Client: What surface does this nanobody cover on its target, a bacterial arsenate reductase?

The target sequence is: MKATIYHNPRCSKSRQTLQLLESSDATPDIEIIDYQKTPLDVATLDEICTGLGIEPQQLIRTKEDLFKELGLSIDDNKTREEWLAILQQNPKLIERPIVNINGRYAIGRPPENVALLLDDMD

The starting binder is: EVQLVESGGRLVRTGGSLRLSCAASGSIFRIRLMGWFRQAPGKEREVVALISVRTGRTWHADFVKGRFTISRDNAKNTVYLQMNSLKPEDTAVYYCAALLRSPDDRYWGQGTQVTVSS

Structure prediction before any mutation:
């Protein structure tokens, strides 16, 4: 199976999640995307939210200082497209890590969610 | 309902060894993974090792690789953590966990203290 991880190497949960993927022989092909260095486009973010079964505002790290600095609130009357643009323009707001294994998505927060996903597919 | 009973935590010297055990009872047929987590003072709880109940496949965190080994006794529904070459940074409360199908559906033991002295 092929896995994609949207990874932040400075995040311990992101590193632990990558380690779980690397230790599994079910995922010999792992694509690592450092989404803060190679920003995601809106189409990719839309696909992620759809795969996770969430709205874009649910992908926001609301405790991040940048969220307050931008004057944002989860309850703002904004469209899906507006929220996706905010995430695209502000990668620090994106919750991490995000894993896609053959079209099945999980957030590795906590990291063992990915171990459960791998066990279910095995 | 799943009940987890841990044992084995104690004070050991640097370089020493320790074996933790965790017996599961109750609705054990629902368990997908069992494992060990640890939490040092002022730190977040972190995964140490996991084992699949169905396949016996194991995962170990990099910080314990080569030193700790998880294993399972199917007949006793018990998992073990063999801890070798212990270091002071291994000092933590160690928690047994049972992970069910849903990410939100997990059970914890009460924890067992492991203290590694110089």
């Amino acid at each position: 199976m092929k896995a994609t991880i949207y990874h932040n190497p400075r995040c311990s949960k992101s590193r632990q999640t990558l380690q779980l993927l690397e230790s599994s022989d079910a995922t010999p092909d792992i694509e690592i995307i450092d989404y803060q260095k190679t920003p995601l486009d809106v189409a990719t973010l839309d696909e992620i939210c759809t795969g996770l079964g969430i709205e874009p505002q649910q992908l926001i790290r609301t405790k991040e200082d940048l969220f307050k600095e931008l004057g944002l609130s989860i309850d703002d009357n904004k469209t899906r497209e507006e929220w996706l643009a905010i995430l695209q323009q502000n990668p620090k707001l994106i919750e991490r890590p995000i894993v896609n294994i053959n079209g099945r998505y999980a957030i590795g927060r906590p990291p063992e969610n990915v171990a459960l996903l791998l066990d279910d597919m095995d | 309902e799943v009940q987890l009973v841990e044992s084995g935590g104690r004070l050991v010297r640097t370089g020493g060894s320790l074996r933790l055990s965790c017996a599961a009872s109750g609705s054990i047929f629902r368990i997908r993974l069992m494992g060990w987590f640890r939490q040092a003072p002022g730190k977040e709880r972190e995964v140490v090792a996991l084992i699949s109940v169905r396949t016996g496949r194991t995962w170990h965190a990099d910080f314990v690789k080569g030193r700790f080994t998880i294993s399972r006794d199917n007949a006793k529904n018990t998992v073990y953590l063999q801890m070798n070459s212990l270091k002071p940074e291994d000092t933590a409360v160690y928690y047994c966990a049972a992970l069910l199908r849903s990410p939100d559906d997990r059970y914890w033991g009460q924890g067992t203290q492991v203290t590694v002295s110089s």

Consultant: It covers a mostly helical patch where the target's hydrophobic Leu20, Ala115 and Leu116 lie beside its acidic Glu112, Asp119, Asp120 and Asp122. Numbering is sequential along each chain, not by an antibody scheme. All structures and binding effects here are computed, and only experiments could confirm them.

Client: What does R32F+P103S do to the starting binder?

Consultant: Arg32 in CDR1 forms salt bridges with target Asp119 and Asp120, and Pro103 in CDR3 rests against target Asn113. The candidate is predicted to bind much worse. No reliable pose emerges, though losing a positive charge beside the aspartates is a plausible cause.

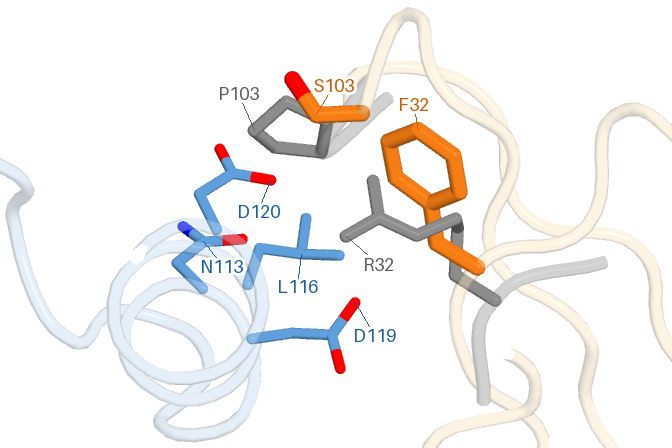
R32F+P103S near target Asn113, Leu116, Asp119 and Asp120, with old side chains gray, new ones orange and target residues blue. These views use one predicted model apiece and draw its polar contacts as dashes; the text goes by what most predictions agree on, which may be fewer bonds.

Client: And L33A+R106S?

Consultant: Leu33 in CDR1 touches target Ala115, Leu116 and Asp119, while Arg106 in CDR3 pairs with target Glu112 and hydrogen-bonds to Asn113. These mutations are predicted to destabilize the complex greatly. The binder's placement becomes uncertain; presumably the short replacements give up both hydrophobic contact and charge pairing.

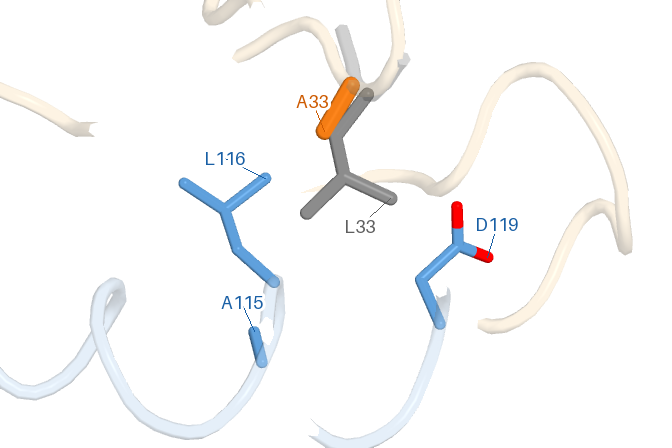
L33A beside target Ala115, Leu116 and Asp119.

Client: What about I28T+S102D?

Consultant: Ile28 in CDR1 has no lasting contact, and Ser102 in CDR3 only grazes target Leu116. Predicted binding is essentially unchanged, so the starting design remains the parent, the best so far on which each candidate builds. Neither new residue engages the target, which may explain the tolerance, although binder Arg32 loses its salt bridge to target Asp119.

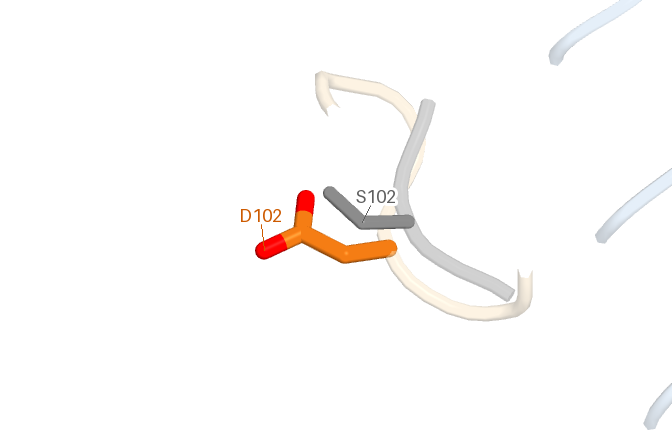
S102D, with no target residue close enough to draw.

Client: How does L99I+P103A fare?

Consultant: Leu99 in CDR3 lies against target Glu112 and Leu116, and Pro103 against target Asn113. This candidate is predicted to bind better and becomes the parent. Ile99 keeps the same partners, Ala103 meets target Pro110, and binder Arg32 gains packing and a hydrogen bond to the backbone at target Leu116. The loop may settle more comfortably, but neither mutation can be credited alone.

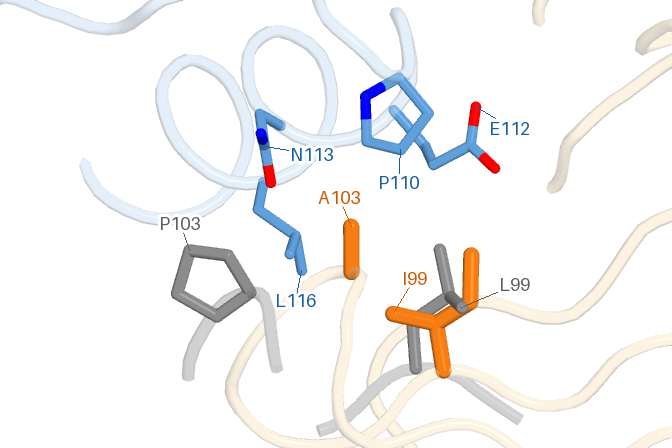
L99I+P103A among target Pro110, Glu112, Asn113 and Leu116.

Client: What happens with R32L+R54Y?

Consultant: Arg32 now engages target Leu116, Asp119 and Asp120, and Arg54 in CDR2 hydrogen-bonds to the target backbone at Asp119 and Asp122. Much worse binding is predicted. Leu32 retains only the packing against Leu116, and Tyr54 finds no steady partner. New polar contacts elsewhere apparently cannot replace two arginines facing an acidic surface.

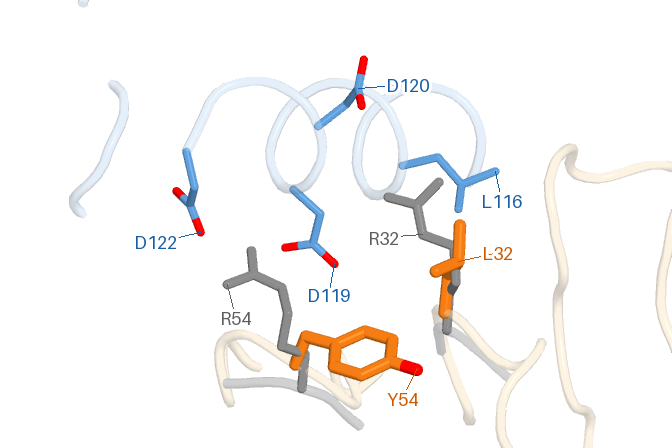
R32L+R54Y near target Leu116, Asp119, Asp120 and Asp122.

Client: And R57H+I99Y?

Consultant: Arg57 in CDR2 forms salt bridges with target Asp25 and Asp122, while Ile99 spans target Glu112 and Leu116. The pair is predicted to destabilize the complex. His57 makes no lasting contact, and Tyr99 hydrogen-bonds to Glu112 but leaves Leu116. That new bond probably falls short of repaying the lost charge pairing and hydrophobic contact.

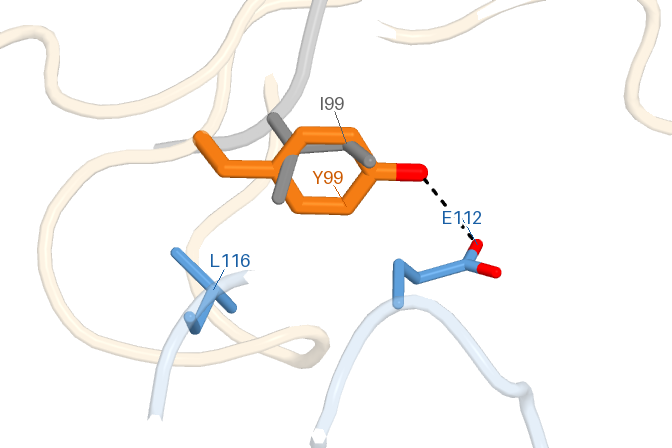
I99Y beside target Glu112 and Leu116.

Client: What is the effect of R101G+R106F?

Consultant: In this parent, Arg101 in CDR3 just brushes target Leu116, and Arg106 lies along target Glu112 in a salt bridge. The candidate is predicted to bind far worse. Gly101 remains marginal, and Phe106 touches Glu112 without pairing with its charge. The missing bridge is a likely cause, though glycine may also loosen the loop.

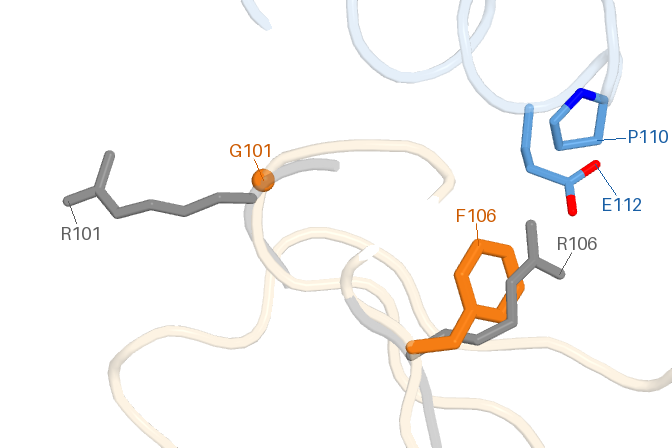
R101G+R106F near target Pro110 and Glu112.

Client: What about W59L+R106K?

Consultant: Trp59 in CDR2 rests on target Leu20, and Arg106 pairs with target Glu112. Together the mutations are predicted to stabilize the complex greatly, making this the new parent. Leu59 nestles among target Leu20, Ser24, Ala115 and Leu118, while Lys106 preserves the salt bridge. Binder Val47 also reaches target Leu20, and binder Arg54 gains a salt bridge to target Asp119. Leucine may suit this largely hydrophobic patch better than the bulky indole, though lysine could contribute too.

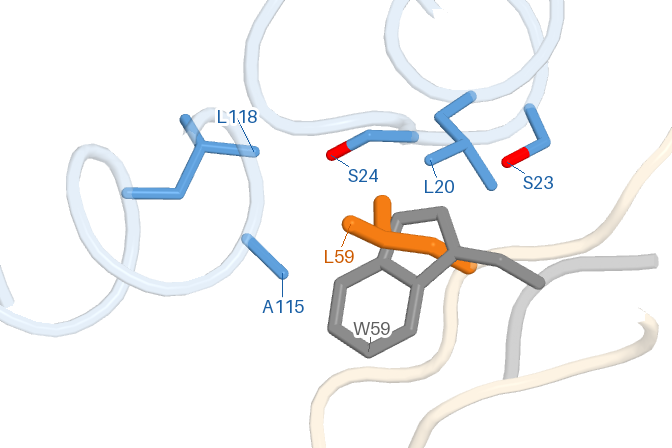
W59L among target Leu20, Ser23, Ser24, Ala115 and Leu118.

Client: How does L59W+I99M compare?

Consultant: Leu59 occupies that patch, and Ile99 contacts target Glu112 and Leu116. The prediction is much worse binding. Trp59 misses target Ala115, Met99 misses Leu116, and binder Arg54 loses its new salt bridge. Poorer fit at either site could be responsible.

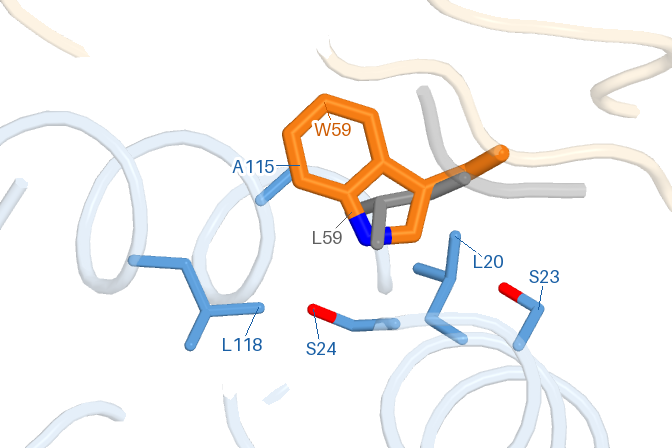
L59W among target Leu20, Ser24, Ala115 and Leu118.

Client: And L33M+S52N?

Consultant: Leu33 sits against target Ala115 and Leu116, and Ser52 in CDR2 hydrogen-bonds to target Asp119. This pair is predicted to destabilize the complex strongly. Met33 keeps only Ala115. Asn52 still bonds to Asp119, but binder Arg54 and Thr55 no longer pack against target Asp122, suggesting that the larger asparagine may disturb its neighbours.

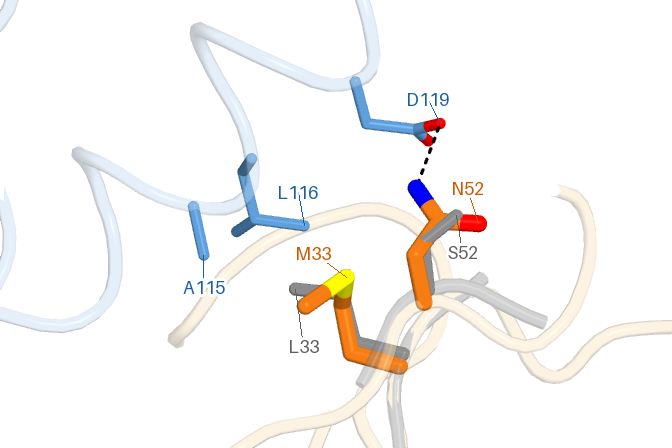
L33M+S52N beside target Ala115, Leu116 and Asp119.

Client: What does S52N+S102N give?

Consultant: Ser52 has its hydrogen bond to target Asp119, while Ser102 skims target Leu116. Again the candidate is predicted to bind far worse. Both asparagines keep those contacts, yet binder Arg54 and Thr55 lose their packing against target Asp122, as does binder Arg57 against target Leu118. The recurring disturbance hints that position 52 needs a small side chain.

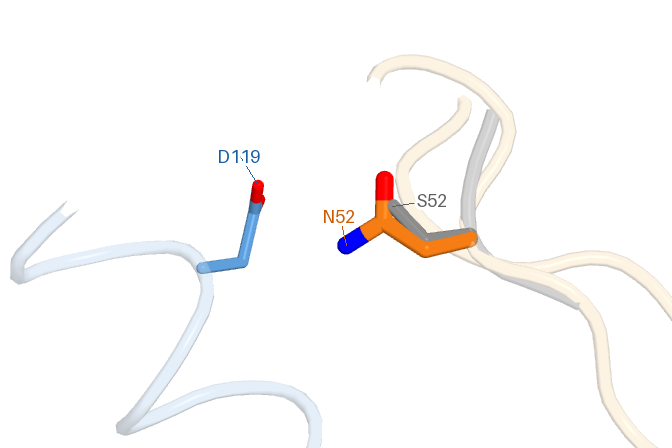
S52N beside target Asp119, with the old binder laid onto the new pose.

Client: What about L59W+A103G?

Consultant: Leu59 contacts target Leu20, Ser24, Ala115 and Leu118, and Ala103 touches target Pro110. Worse binding is predicted. Trp59 keeps leucine's partners, and the Gly103 backbone hydrogen-bonds to target Asn113 instead. Binder Arg32, Arg54 and Arg57 all lose some packing, so the larger ring may fit only at their expense.

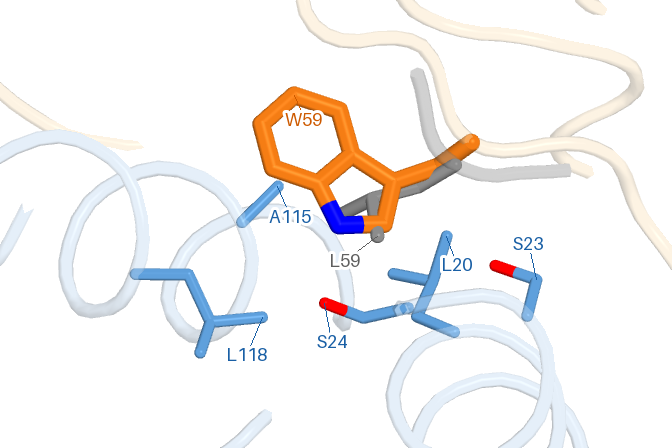
L59W near target Leu20, Ser24, Ala115 and Leu118.

Client: How does L59I+I99V do?

Consultant: Leu59 covers the patch around target Leu20, and Ile99 spans target Glu112 and Leu116. Though conservative, the mutations are predicted to destabilize the complex greatly. Ile59 loses target Ser24 and Leu118, and Val99 loses Glu112. Branching nearer the backbone at 59 and a shorter side chain at 99 probably both limit reach.

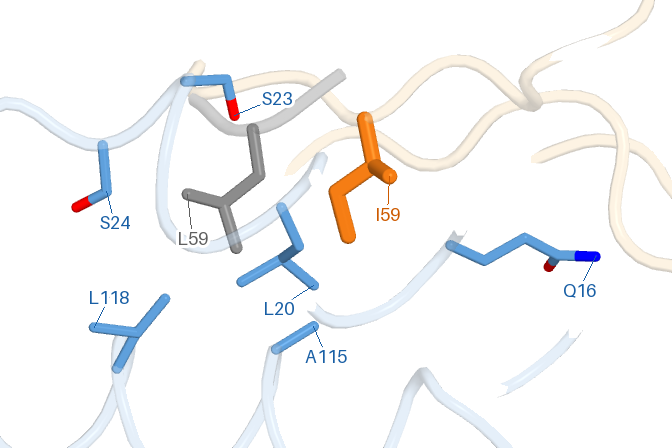
L59I among target Gln16, Leu20, Ser24, Ala115 and Leu118.

Client: And R32L+L59I?

Consultant: Arg32 bonds to the backbone of target Leu116 and pairs with Asp119 and Asp120, while Leu59 fills its hydrophobic patch. This candidate is predicted to bind much worse. Leu32 hardly reaches the target, and Ile59 touches only target Leu20 and Ala115. Lost charge pairing probably compounds the reduced packing.

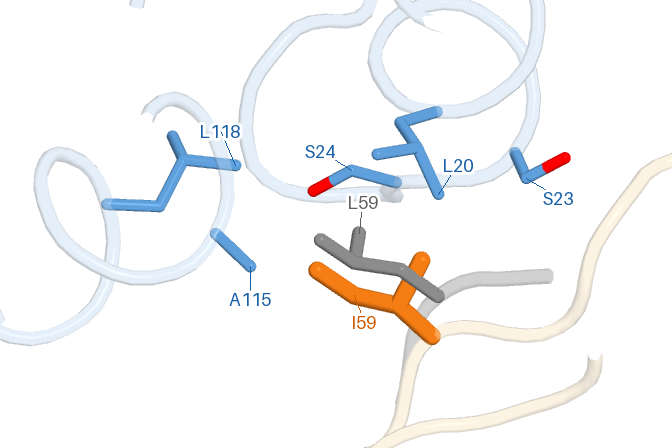
L59I beside target Leu20, Ser24, Ala115 and Leu118.

Client: What happens with R32E+L59I?

Consultant: Again, Arg32 pairs with target Asp119 and Asp120, and Leu59 reaches from target Leu20 to Leu118. A large destabilization is predicted. Glu32 brings a negative charge close to those aspartates, and Ile59 misses Leu118. Repulsion likely adds to the cost, despite a new backbone hydrogen bond between binder Thr58 and target Asp25.

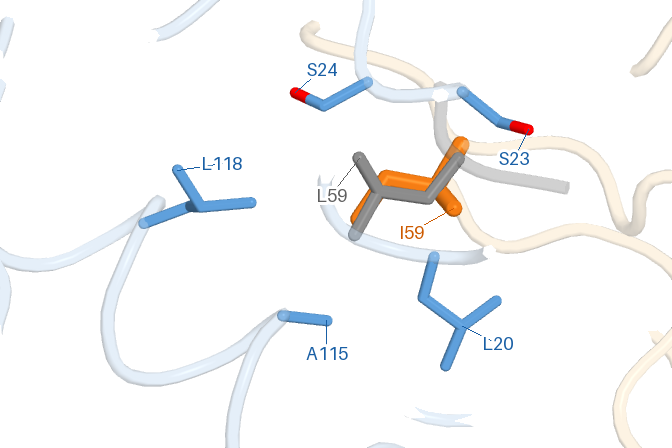
L59I near target Leu20, Ser24, Ala115 and Leu118.

Client: What about L59W+S102T?

Consultant: Leu59 sits in the same patch, and Ser102 makes only glancing contact with target Leu116. The candidate is predicted to bind far worse. Both replacements keep their partners, so their own contacts do not explain it. Binder Val47 leaves target Leu20, and binder Arg32 and Arg54 lose packing, again suggesting that tryptophan unsettles the wider interface.

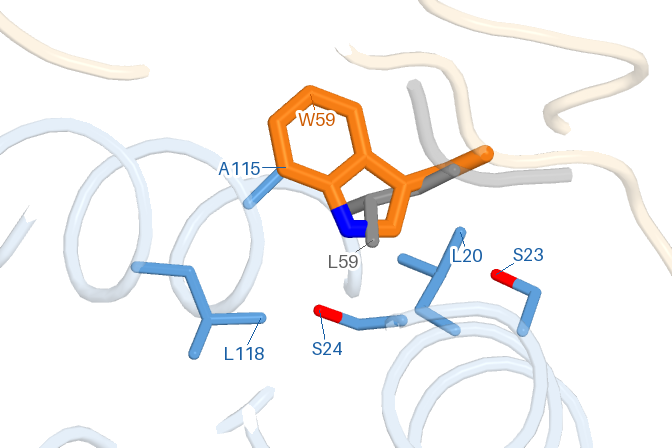
L59W beside target Leu20, Ser24, Ala115 and Leu118.

Client: How does L33G+S102G fare?

Consultant: Leu33 covers target Ala115 and Leu116, and Ser102 grazes the latter. These mutations are predicted to destabilize the complex severely. There is no dependable pose to inspect, but glycine removes the hydrophobic side chain at 33 and may make both loops floppier.

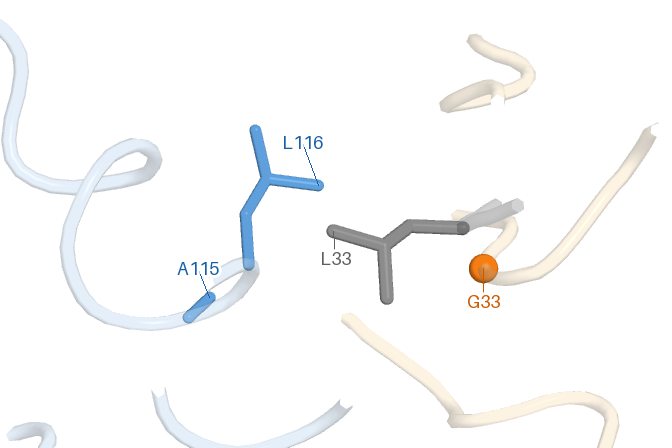
L33G beside target Ala115 and Leu116.

Client: And I99F+K106R?

Consultant: Ile99 touches target Glu112 and Leu116, and Lys106 forms a salt bridge with that glutamate. Much worse binding is predicted. Phe99 keeps only Glu112, Arg106 has no steady contact, and binder Leu59 loses target Ala115 and Leu118. Since arginine pairs with Glu112 in earlier parents, the aromatic ring may be crowding it out.

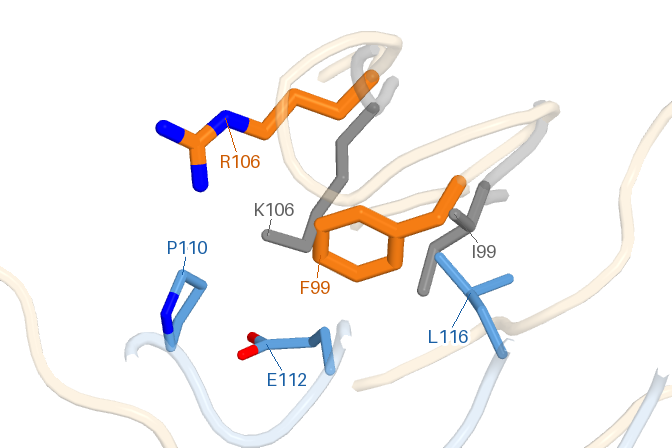
I99F+K106R near target Pro110, Glu112 and Leu116.

Client: Which design is best overall?

Consultant: The parent carrying W59L+L99I+P103A+R106K is predicted to bind much better than the starting design, with a confidently modelled interface.

Its sequence is: EVQLVESGGRLVRTGGSLRLSCAASGSIFRIRLMGWFRQAPGKEREVVALISVRTGRTLHADFVKGRFTISRDNAKNTVYLQMNSLKPEDTAVYYCAAILRSADDKYWGQGTQVTVSS

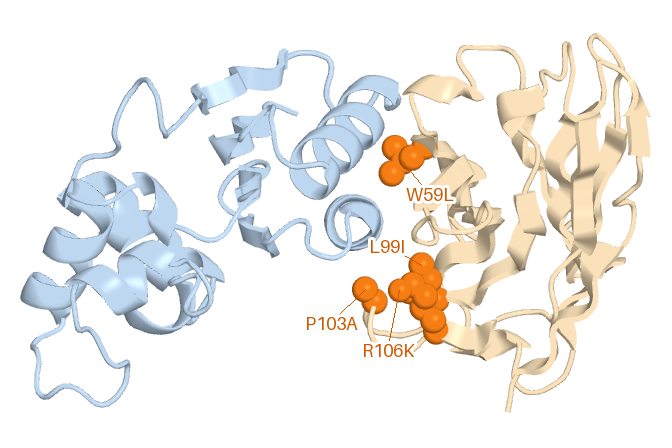
The whole final complex, with the target pale blue, the binder pale orange and side chains that differ from the start as orange spheres.

Client: So what does this target want from a binder?

Consultant: The predictions favor positive charges facing its acidic residues: binder Arg32 at target Asp119 and Asp120, binder Arg54 and Arg57 around target Asp119 and Asp122, and binder Lys106 at target Glu112. They also favor closely fitting aliphatic side chains: binder Leu33 on target Ala115 and Leu116, binder Leu59 between target Leu20 and Leu118, and binder Ile99 across target Glu112 and Leu116. The binder's small Ser52 supplies a hydrogen bond to target Asp119, and its Ala103 rests on target Pro110.

They disfavor removing or reversing those charges, trimming Leu33 or swapping it for methionine, and enlarging Ser52 to asparagine. The same goes for tryptophan or isoleucine at binder position 59, and aromatics, methionine or valine at 99. Because the mutations come in pairs, each single-position preference is an inference, but the predicted pattern is complementary charge around hydrophobic side chains of well-matched shape.